# Mutating a nanobody against a Capnocytophaga protein

The target is an immunity protein 43 domain-containing protein from Capnocytophaga.

Target sequence: MVNMDIYQLTDDFAYKTFTIIGEKVEYITLNGQPLIGSWKEKQGEVYKNYDNKGKRDGFDARICGGLFVMEKEKAILFVQRTNVKAELLPFKIINVKKDFVFINILNIVKSINFEGISPIKLGELTRNNDLYFYEEAGENILFRDALYTNMLYCTKELENIINELDIKGLALKKVGKVAPLPVFPKERNIFNR

Starting nanobody binder, numbered sequentially rather than by an antibody scheme: EVQLLESGGGEVQPGGSLRLSCAASGFTLSDYFMSWYRQAPGKQREWVSYITLSGSTYYAESVKGRFTISRDNAKNTLYLQMSSLRAEDTAVYYCAKDPIKDYEIFVGRIKLVWGQGTLVTVKP

Predicted structure:
């Protein structure tokens, strides 16, 4: 598993996206905390997307700022194939014929290694897509990390599953690798202390 | 009691065909997503094919175009028609039941219910 690349699951930005609609504005957070006990079916609508945004119709799945949704039959197969612990929560996009669900991925792993580095250095690694992961990350096709619970991380194997199930609307962005955290040079204090 | 009983395995020459059957009991097969998996000696069990309630079918890239999954709801039986068989298709084949009923809310990991398997041997 050493040098295995780790990806973030994100949107294919060629596709249109959706918004949540309703009488009350609700904030929905998919971060691995169970929601099913109080969940009521949410409604959404595909944006009319005419300016500087993806225009392709017919997505099967989106991440949409952490709102992971997928067409219902594909979602069931996706959860089966990835072996994740998840909630599948009712969601209706009113201006398309497909049935959708939210997918709340519940498996959280302590997978990002930041031991002994400053918060500034960790932020730099995060922004540069150069994170270092423990081997436990490579043992999971799809997971959340305890540091960034609103993000979905995966291995390249997830791309094979996405392709085999013909899931449209998603992309993988490399964000790091399974490797030992290197010893970074300490920041030089130009004031000599 | 839920049971899945595979049959139809055997020895076949390269390029040959076999049809595997999976007789289901203790549940209505058409209420659940059904799949085939296989396990070659010394390897992990791998996915082969799905069939959904809507009748959509999906295949692993290694078998696409050669294998066909189907079901007969009146006989409560799942099938895998295999053609153009190759040595690398040698494995024990398992049918599996997904626990999710159609259109239900789900929480957890999907834990498949497995049959006992049927051996397919494709001669070198």
């Amino acid at each position: 598993m050493v040098n295995m690349d780790i990806y973030q699951l994100t949107d294919d930005f060629a596709y249109k996206t959706f918004t949540i609609i309703g009488e009350k504005v609700e904030y929905i957070t998919l971060n691995g905390q169970p929601l099913i006990g109080s969940w009521k079916e949410k409604q959404g609508e595909v944006y009319k997307n005419y300016d500087n945004k993806g225009k392709r119709d017919g997505f099967d799945a989106r991440i949409c700022g952490g709102l992971f949704v997928m067409e219902k039959e594909k979602a069931i197969l996706f959860v089966q194939r990835t072996n994740v612990k998840a909630e599948l929560l009712p969601f209706k996009i009113i201006n398309v014929k497909k049935d959708f669900v939210f997918i709340n991925i519940l498996n959280i792993v302590k997978s990002i290694n930041f031991e002994g580095i400053s918060p500034i250095k960790l932020g730099e690694l995060t922004r540069n897509n150069d994170l270092y992961f423990y081997e436990e990350a490579g043992e999971n096709i799809l997971f959340r990390d305890a540091l960034y619970t609103n993000m979905l991380y995966c291995t390249k194997e997830l791309e094979n599953i996405i392709n085999e199930l013909d899931i449209k609307g998603l992309a993988l962005k490399k964000v790091g690798k399974v490797a030992p955290l290197p010893v970074f040079p300490k920041e030089r204090n130009i004031f000599n202390r | 009691e839920v049971q899945l009983l595979e049959s139809g395995g055997g020895e076949v020459q390269p390029g040959g065909s076999l049809r595997l059957s999976c007789a289901a009991s203790g549940f209505t097969l058409s209420d659940y997503f059904m799949s085939w998996y296989r396990q070659a000696p010394g390897k992990q069990r791998e996915w082969v094919s799905y069939i959904t309630l809507s009748g959509s079918t999906y295949y692993a890239e290694s078998v696409k175009g050669r294998f066909t999954i189907s079901r007969d709801n009146a006989k409560n039986t799942l099938y895998l028609q295999m053609s153009s068989l190759r040595a690398e298709d040698t494995a024990v084949y398992y049918c599996a039941k997904d626990p999710i009923k159609d259109y239900e809310i789900f929480v957890g990991r999907i834990k498949l219910v497995w049959g006992q398997g049927t051996l397919v041997t494709v001669k070198p």

All structures and binding effects here are model predictions, and experiments might show otherwise.

## 1. S35G, Y58F and R109K

In the binder, S35 in CDR1 grazes target Q80, Y58 in CDR2 rests on target L77 and L165, and R109 in CDR3 hydrogen-bonds to the backbone of target N83 and lies against target K85. Together, the mutations make predicted binding about the same, so the starting sequence remains the working design.

G35 has no lasting contact, F58 keeps both leucines and adds target K74, and K109 touches target N83 and K85 without the hydrogen bond. These substitutions seem tolerated, although opposing effects could cancel.

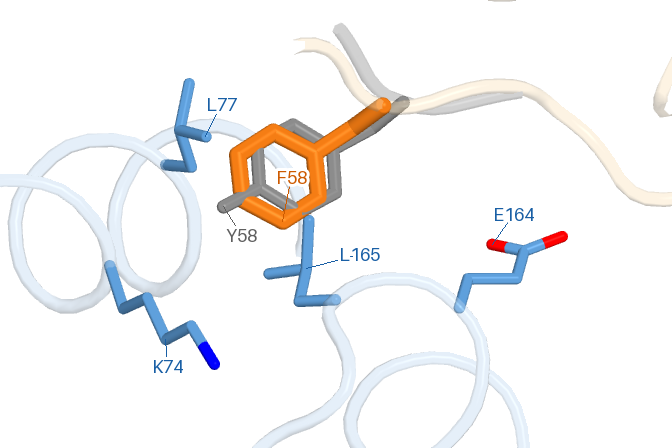
Y58F beside target K74, L77, E164 and L165, with the old side chain gray, the new one orange and target residues blue. These views use one predicted model apiece and draw its polar contacts as dashes; the discussion ignores those that don't recur across predictions.

## 2. S54Y, Y58W and F106M

Binder S54 in CDR2 hydrogen-bonds to target E73, while Y58 covers target L77 and L165. Binder F106 in CDR3 meets target L88 through both packing and a backbone hydrogen bond. With these mutations, binding is expected to fall sharply relative to the working design.

The mutant cannot be placed reliably on the target. Tyrosine may be too bulky for serine's close polar contact, but any of the three changes could be responsible.

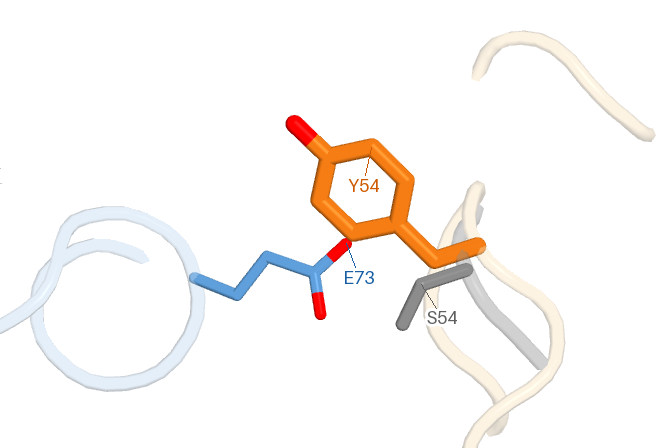
S54Y near target E73, with the mutant overlaid on the working design's pose.

## 3. R109L

Binder R109 reaches a target loop, bonding to its backbone at N83 and touching K85. R109L likely makes the nanobody a looser binder, and it is set aside.

The new contacts are uncertain. Since lysine appears acceptable in mutant 1, this position may prefer a long, positively charged side chain to a branched hydrophobic one.

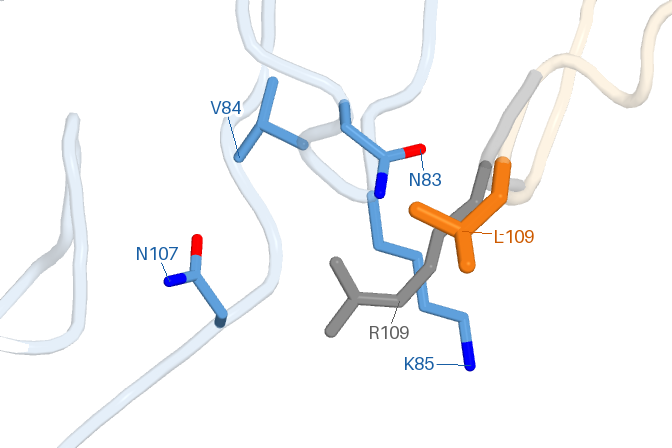
R109L beside target N83, V84, K85 and N107.

## 4. L53G, S54Y and R109K

In the binder's CDR2, L53 only brushes target E73, whereas S54 hydrogen-bonds to it. Binder R109 contacts target N83 and K85. The predicted outcome is a large loss of affinity.

No dependable bound arrangement emerges. S54Y is shared with mutant 2 and is therefore a suspect, though glycine at position 53 could also loosen the loop.

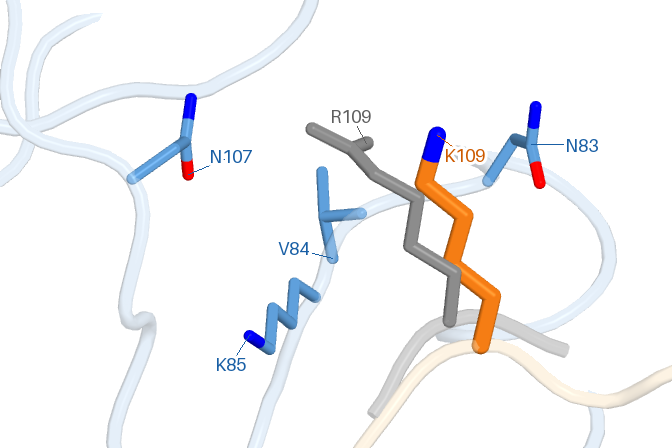
R109K beside target N83, V84, K85 and N107.

## 5. T52N, Y58V and I105Y

Binder T52 in CDR2 hydrogen-bonds to target E73, Y58 lies on target L77 and L165, and I105 in CDR3 touches target I36 and P90. The combination makes modelled binding much weaker.

The mutant's placement is unresolved. Asparagine might disturb the bond to target E73, and valine might fall short of the leucines, but the effects cannot be separated.

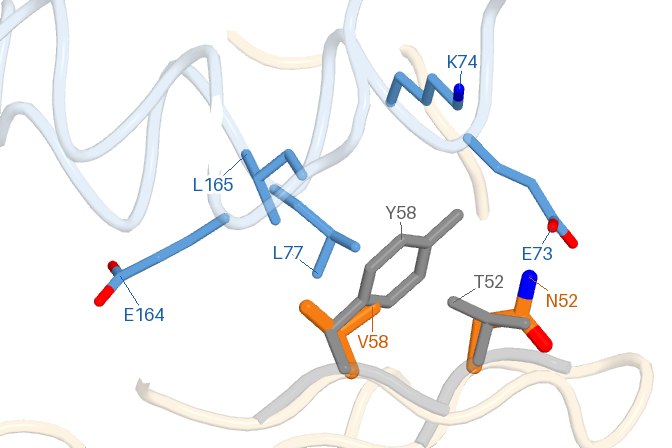
T52N and Y58V overlaid on the working design's pose, near target E73, K74, L77, E164 and L165.

## 6. I110Y

Binder I110 in CDR3 sits against V79 and Q80 on a target helix. With tyrosine in its place, binding is expected to drop far below that of the working design.

The model offers no trustworthy contacts. A plausible explanation is that a space suited to isoleucine cannot take a larger ring with a polar tip.

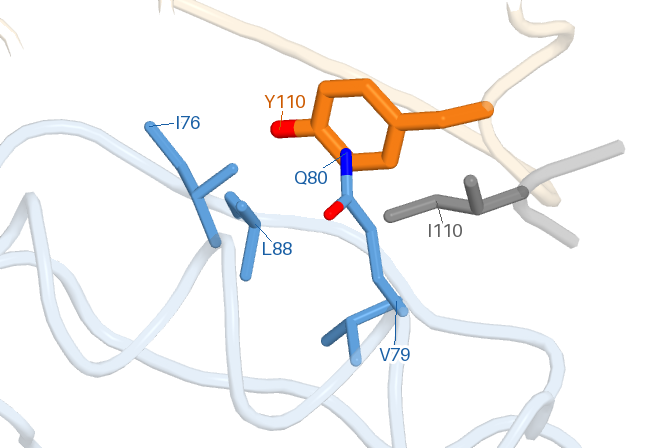
I110Y among target I76, V79, Q80 and L88.

## 7. L112N

Binder L112 in CDR3 leans on target Q80. L112N likely yields a far looser binder.

Its bound position is uncertain. Glutamine has a nonpolar stem beneath its amide, and leucine may cover that surface, or support CDR3, better than polar asparagine can.

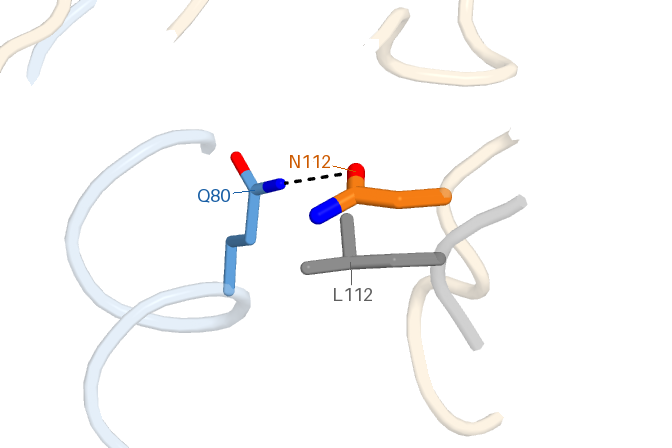
L112N next to target Q80.

## 8. F33Y, Y103F and I105Y

Binder F33 in CDR1 touches target E73 and I76. In CDR3, Y103 rests on target K72, and I105 on target I36 and P90. The predicted outcome is a gain of affinity, and this mutant becomes the working design.

Y33 retains target I76, and Y105 keeps the isoleucine's partners. F103 contacts target K72, I76, L88 and V101 and makes a backbone hydrogen bond to that lysine. Elsewhere, binder D102 gains a salt bridge with target K72, while binder Y50 loses its packing against target Q80.

Removing the hydroxyl may let the ring at position 103 settle into a hydrophobic patch, though no single mutation can take the credit. I105Y, also present in mutant 5, is evidently acceptable in this setting.

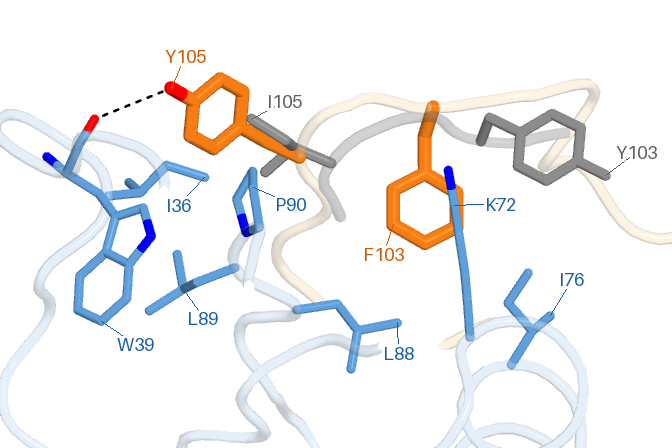
Y103F and I105Y with target I36, W39, K72, I76, L88, L89 and P90.

## 9. I110Q

Binder I110 now touches target I76, V79 and Q80. I110Q makes computed binding much weaker.

The mutant has no reliable placement. Together with I110Y, this suggests that the largely hydrophobic helix face prefers a compact, nonpolar side chain here.

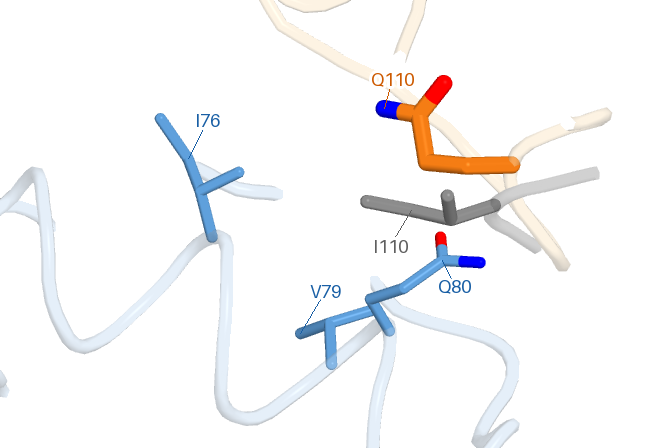
I110Q against target I76, V79 and Q80.

## 10. Y33E, S56K and V107K

Binder Y33 lies on target I76, S56 in CDR2 skims target E73, and V107 in CDR3 contacts target I36 and E87. Once all three are mutated, binding is expected to decrease greatly.

The new interface is unresolved. Replacing two packing residues with charged ones may cost more than the lysines could recover from nearby target glutamates, but the individual effects are unknown.

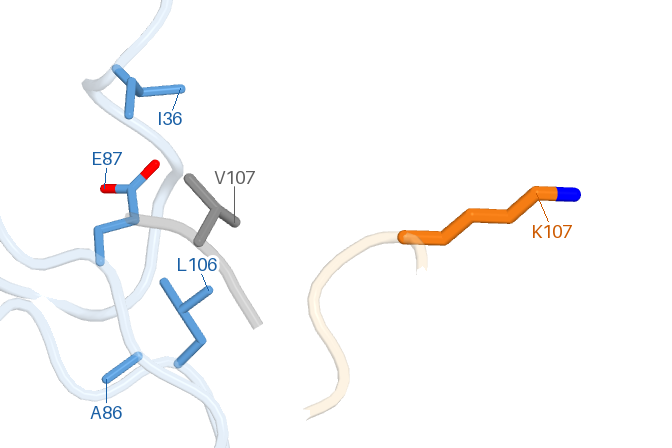
V107K overlaid on the working design's pose, near target I36, A86, E87 and L106.

## 11. G108V

Binder G108 in CDR3 forms a main-chain hydrogen bond with A86 on a target strand. G108V is predicted to give a much looser binder.

No convincing complex results. Glycine probably allows a close approach, or a backbone conformation, that branched valine cannot match.

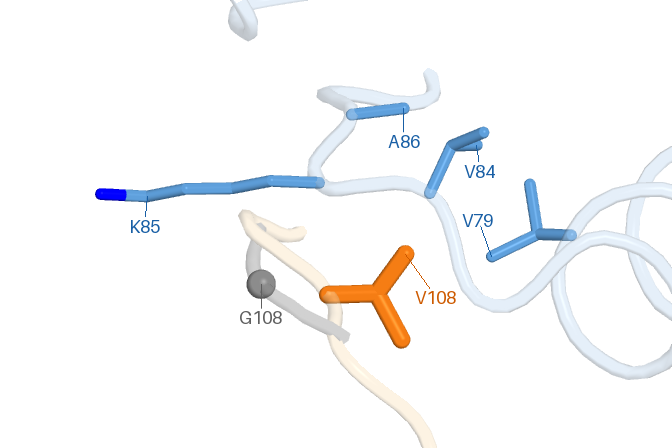
G108V beside target V79, V84, K85 and A86.

## 12. G108P

The same binder glycine, paired with the backbone of target A86, now becomes proline. The predicted outcome is a large loss of affinity.

Contacts again cannot be assigned. Proline restricts the backbone and lacks an amide hydrogen. Valine retains that hydrogen and also fares badly, so size or conformation probably matters.

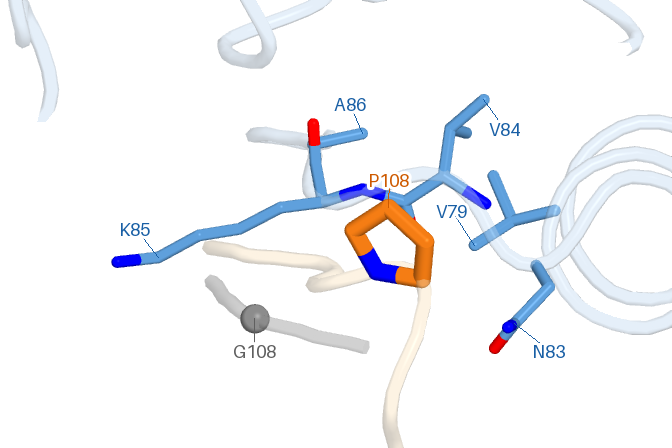
G108P overlaid on the working design's pose, with target V79, N83, V84, K85 and A86.

## 13. S54P

Binder S54 donates a hydrogen bond to target E73. S54P makes predicted binding far weaker.

The model does not settle on a bound arrangement. Proline removes the hydroxyl and may distort CDR2. A need for a small hydrogen-bond donor would also fit both mutants containing S54Y.

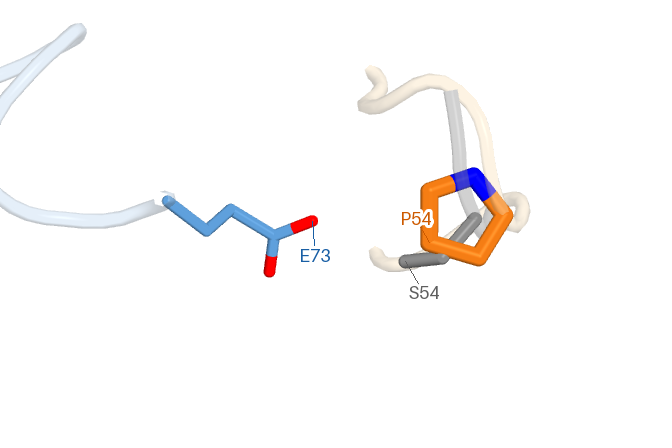
S54P near target E73, overlaid on the working design's pose.

## 14. F106P

Binder F106 lies against target L88, and their backbones are hydrogen-bonded. With proline here, binding is expected to fall steeply.

The resulting geometry is uncertain. Proline removes the aromatic ring and probably disrupts pairing with the target strand. Mutant 2 also lacks this ring, but neither mutant isolates its contribution.

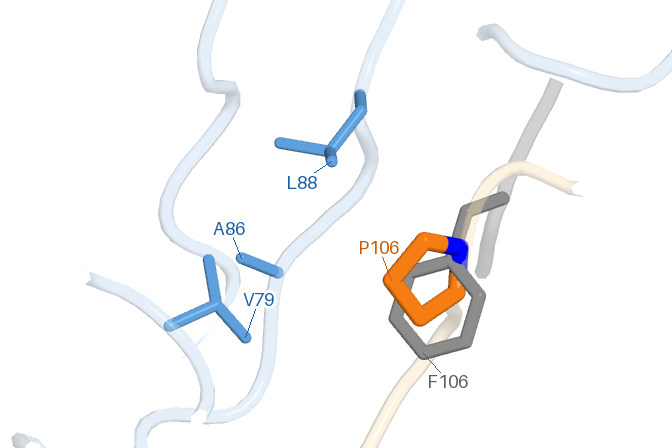
F106P beside target V79, A86 and L88.

## 15. L53K

In the working design, binder L53 has no persistent contact with the target. L53K likely makes a tighter binder, and it is carried forward.

K53 only grazes target E73, and the salt bridge between binder D102 and target K72 disappears. These contacts do not explain the gain, although longer-range attraction to the glutamate might contribute.

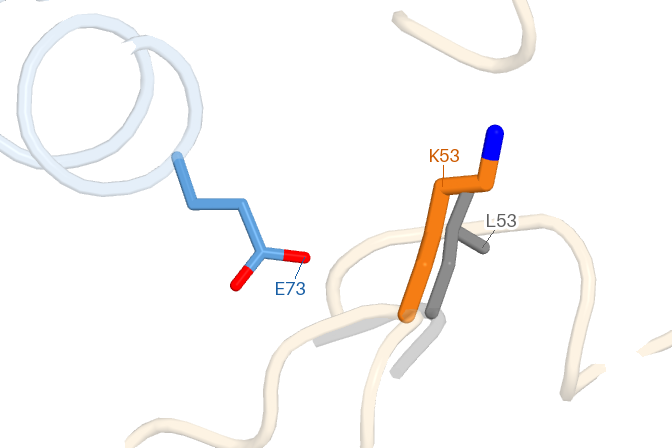
L53K near target E73.

## 16. D98I

Binder D98 in CDR3 hydrogen-bonds to target Q80. The predicted outcome of D98I is a gain of affinity, and it joins the working design.

I98 packs against target I76 and Q80. Binder Y33 also gains target L77, binder Y50 gains target L165, and the backbone hydrogen bond from binder F103 to target K72 appears again. Burying a charge beside a hydrophobic surface is costly, so nonpolar packing may be worth more here than the aspartate's hydrogen bond.

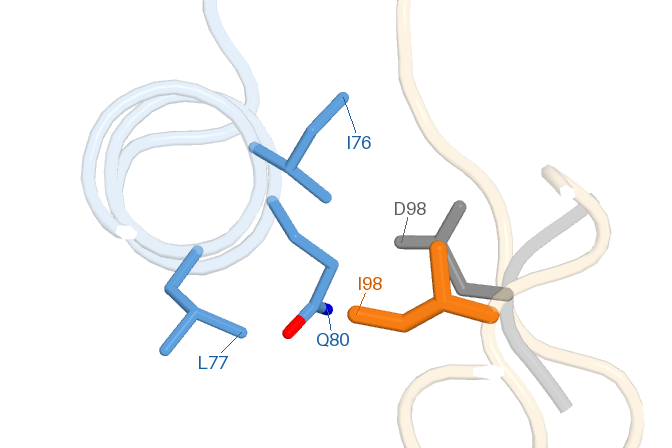
D98I against target I76, L77 and Q80.

## 17. Y33F

Binder Y33 now touches target E73, I76 and L77. Restoring phenylalanine makes essentially no difference to predicted binding, so the working design keeps tyrosine.

F33 has the same partners, suggesting that the ring matters more than the hydroxyl. This hints that the gain in mutant 8 comes from its CDR3 changes, though the background has since changed.

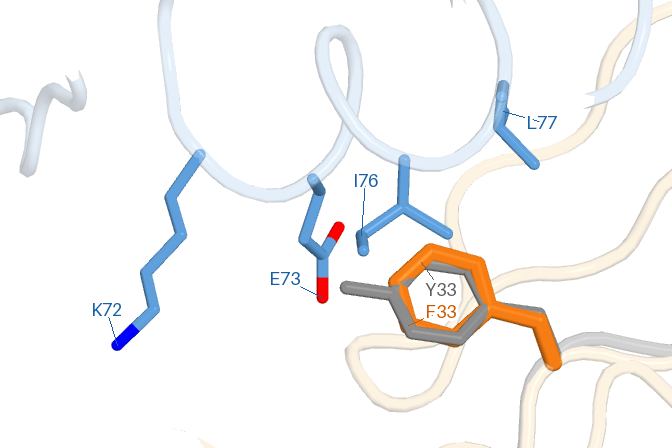
Y33F beside target K72, E73, I76 and L77.

## The final design

The best design is mutant 16, which carries F33Y, L53K, D98I, Y103F and I105Y. It is predicted to bind far better than the starting nanobody, and its interface is modelled with confidence.

Final sequence: EVQLLESGGGEVQPGGSLRLSCAASGFTLSDYYMSWYRQAPGKQREWVSYITKSGSTYYAESVKGRFTISRDNAKNTLYLQMSSLRAEDTAVYYCAKIPIKDFEYFVGRIKLVWGQGTLVTVKP

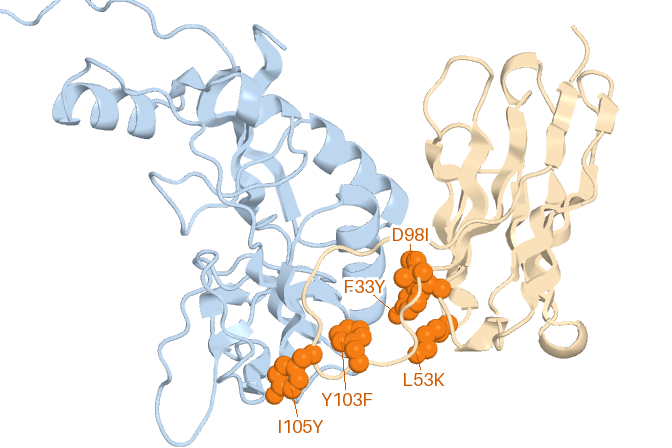
The final complex, with the target pale blue, the binder pale orange and side chains that differ from the start as orange spheres.

## What this target wants from a binder

The predictions favor nonpolar coverage of the target helix bearing I76, L77, V79 and Q80. The binder supplies this with an aromatic ring at 33, isoleucines at 98 and 110, and leucine at 112. Binder F103 and Y105, favored as part of a combination, extend the coverage toward target V101 and W39. At binder position 58, either tyrosine or phenylalanine appears to suit target L77 and L165.

They also favor preserving the backbone pairing of binder F106 and G108 with target L88 and A86, followed by arginine or perhaps lysine at binder position 109. Around target E73, the preferred arrangement is the binder's small hydrogen-bond donors T52 and S54, with K53 between them.

The predictions argue against proline at binder positions 54, 106 and 108, added bulk at 108, leucine at 109, a larger or polar side chain at 110, and asparagine at 112. Tyrosine at 54 and charges at 33 and 107 also look risky, though that evidence comes only from combined mutations.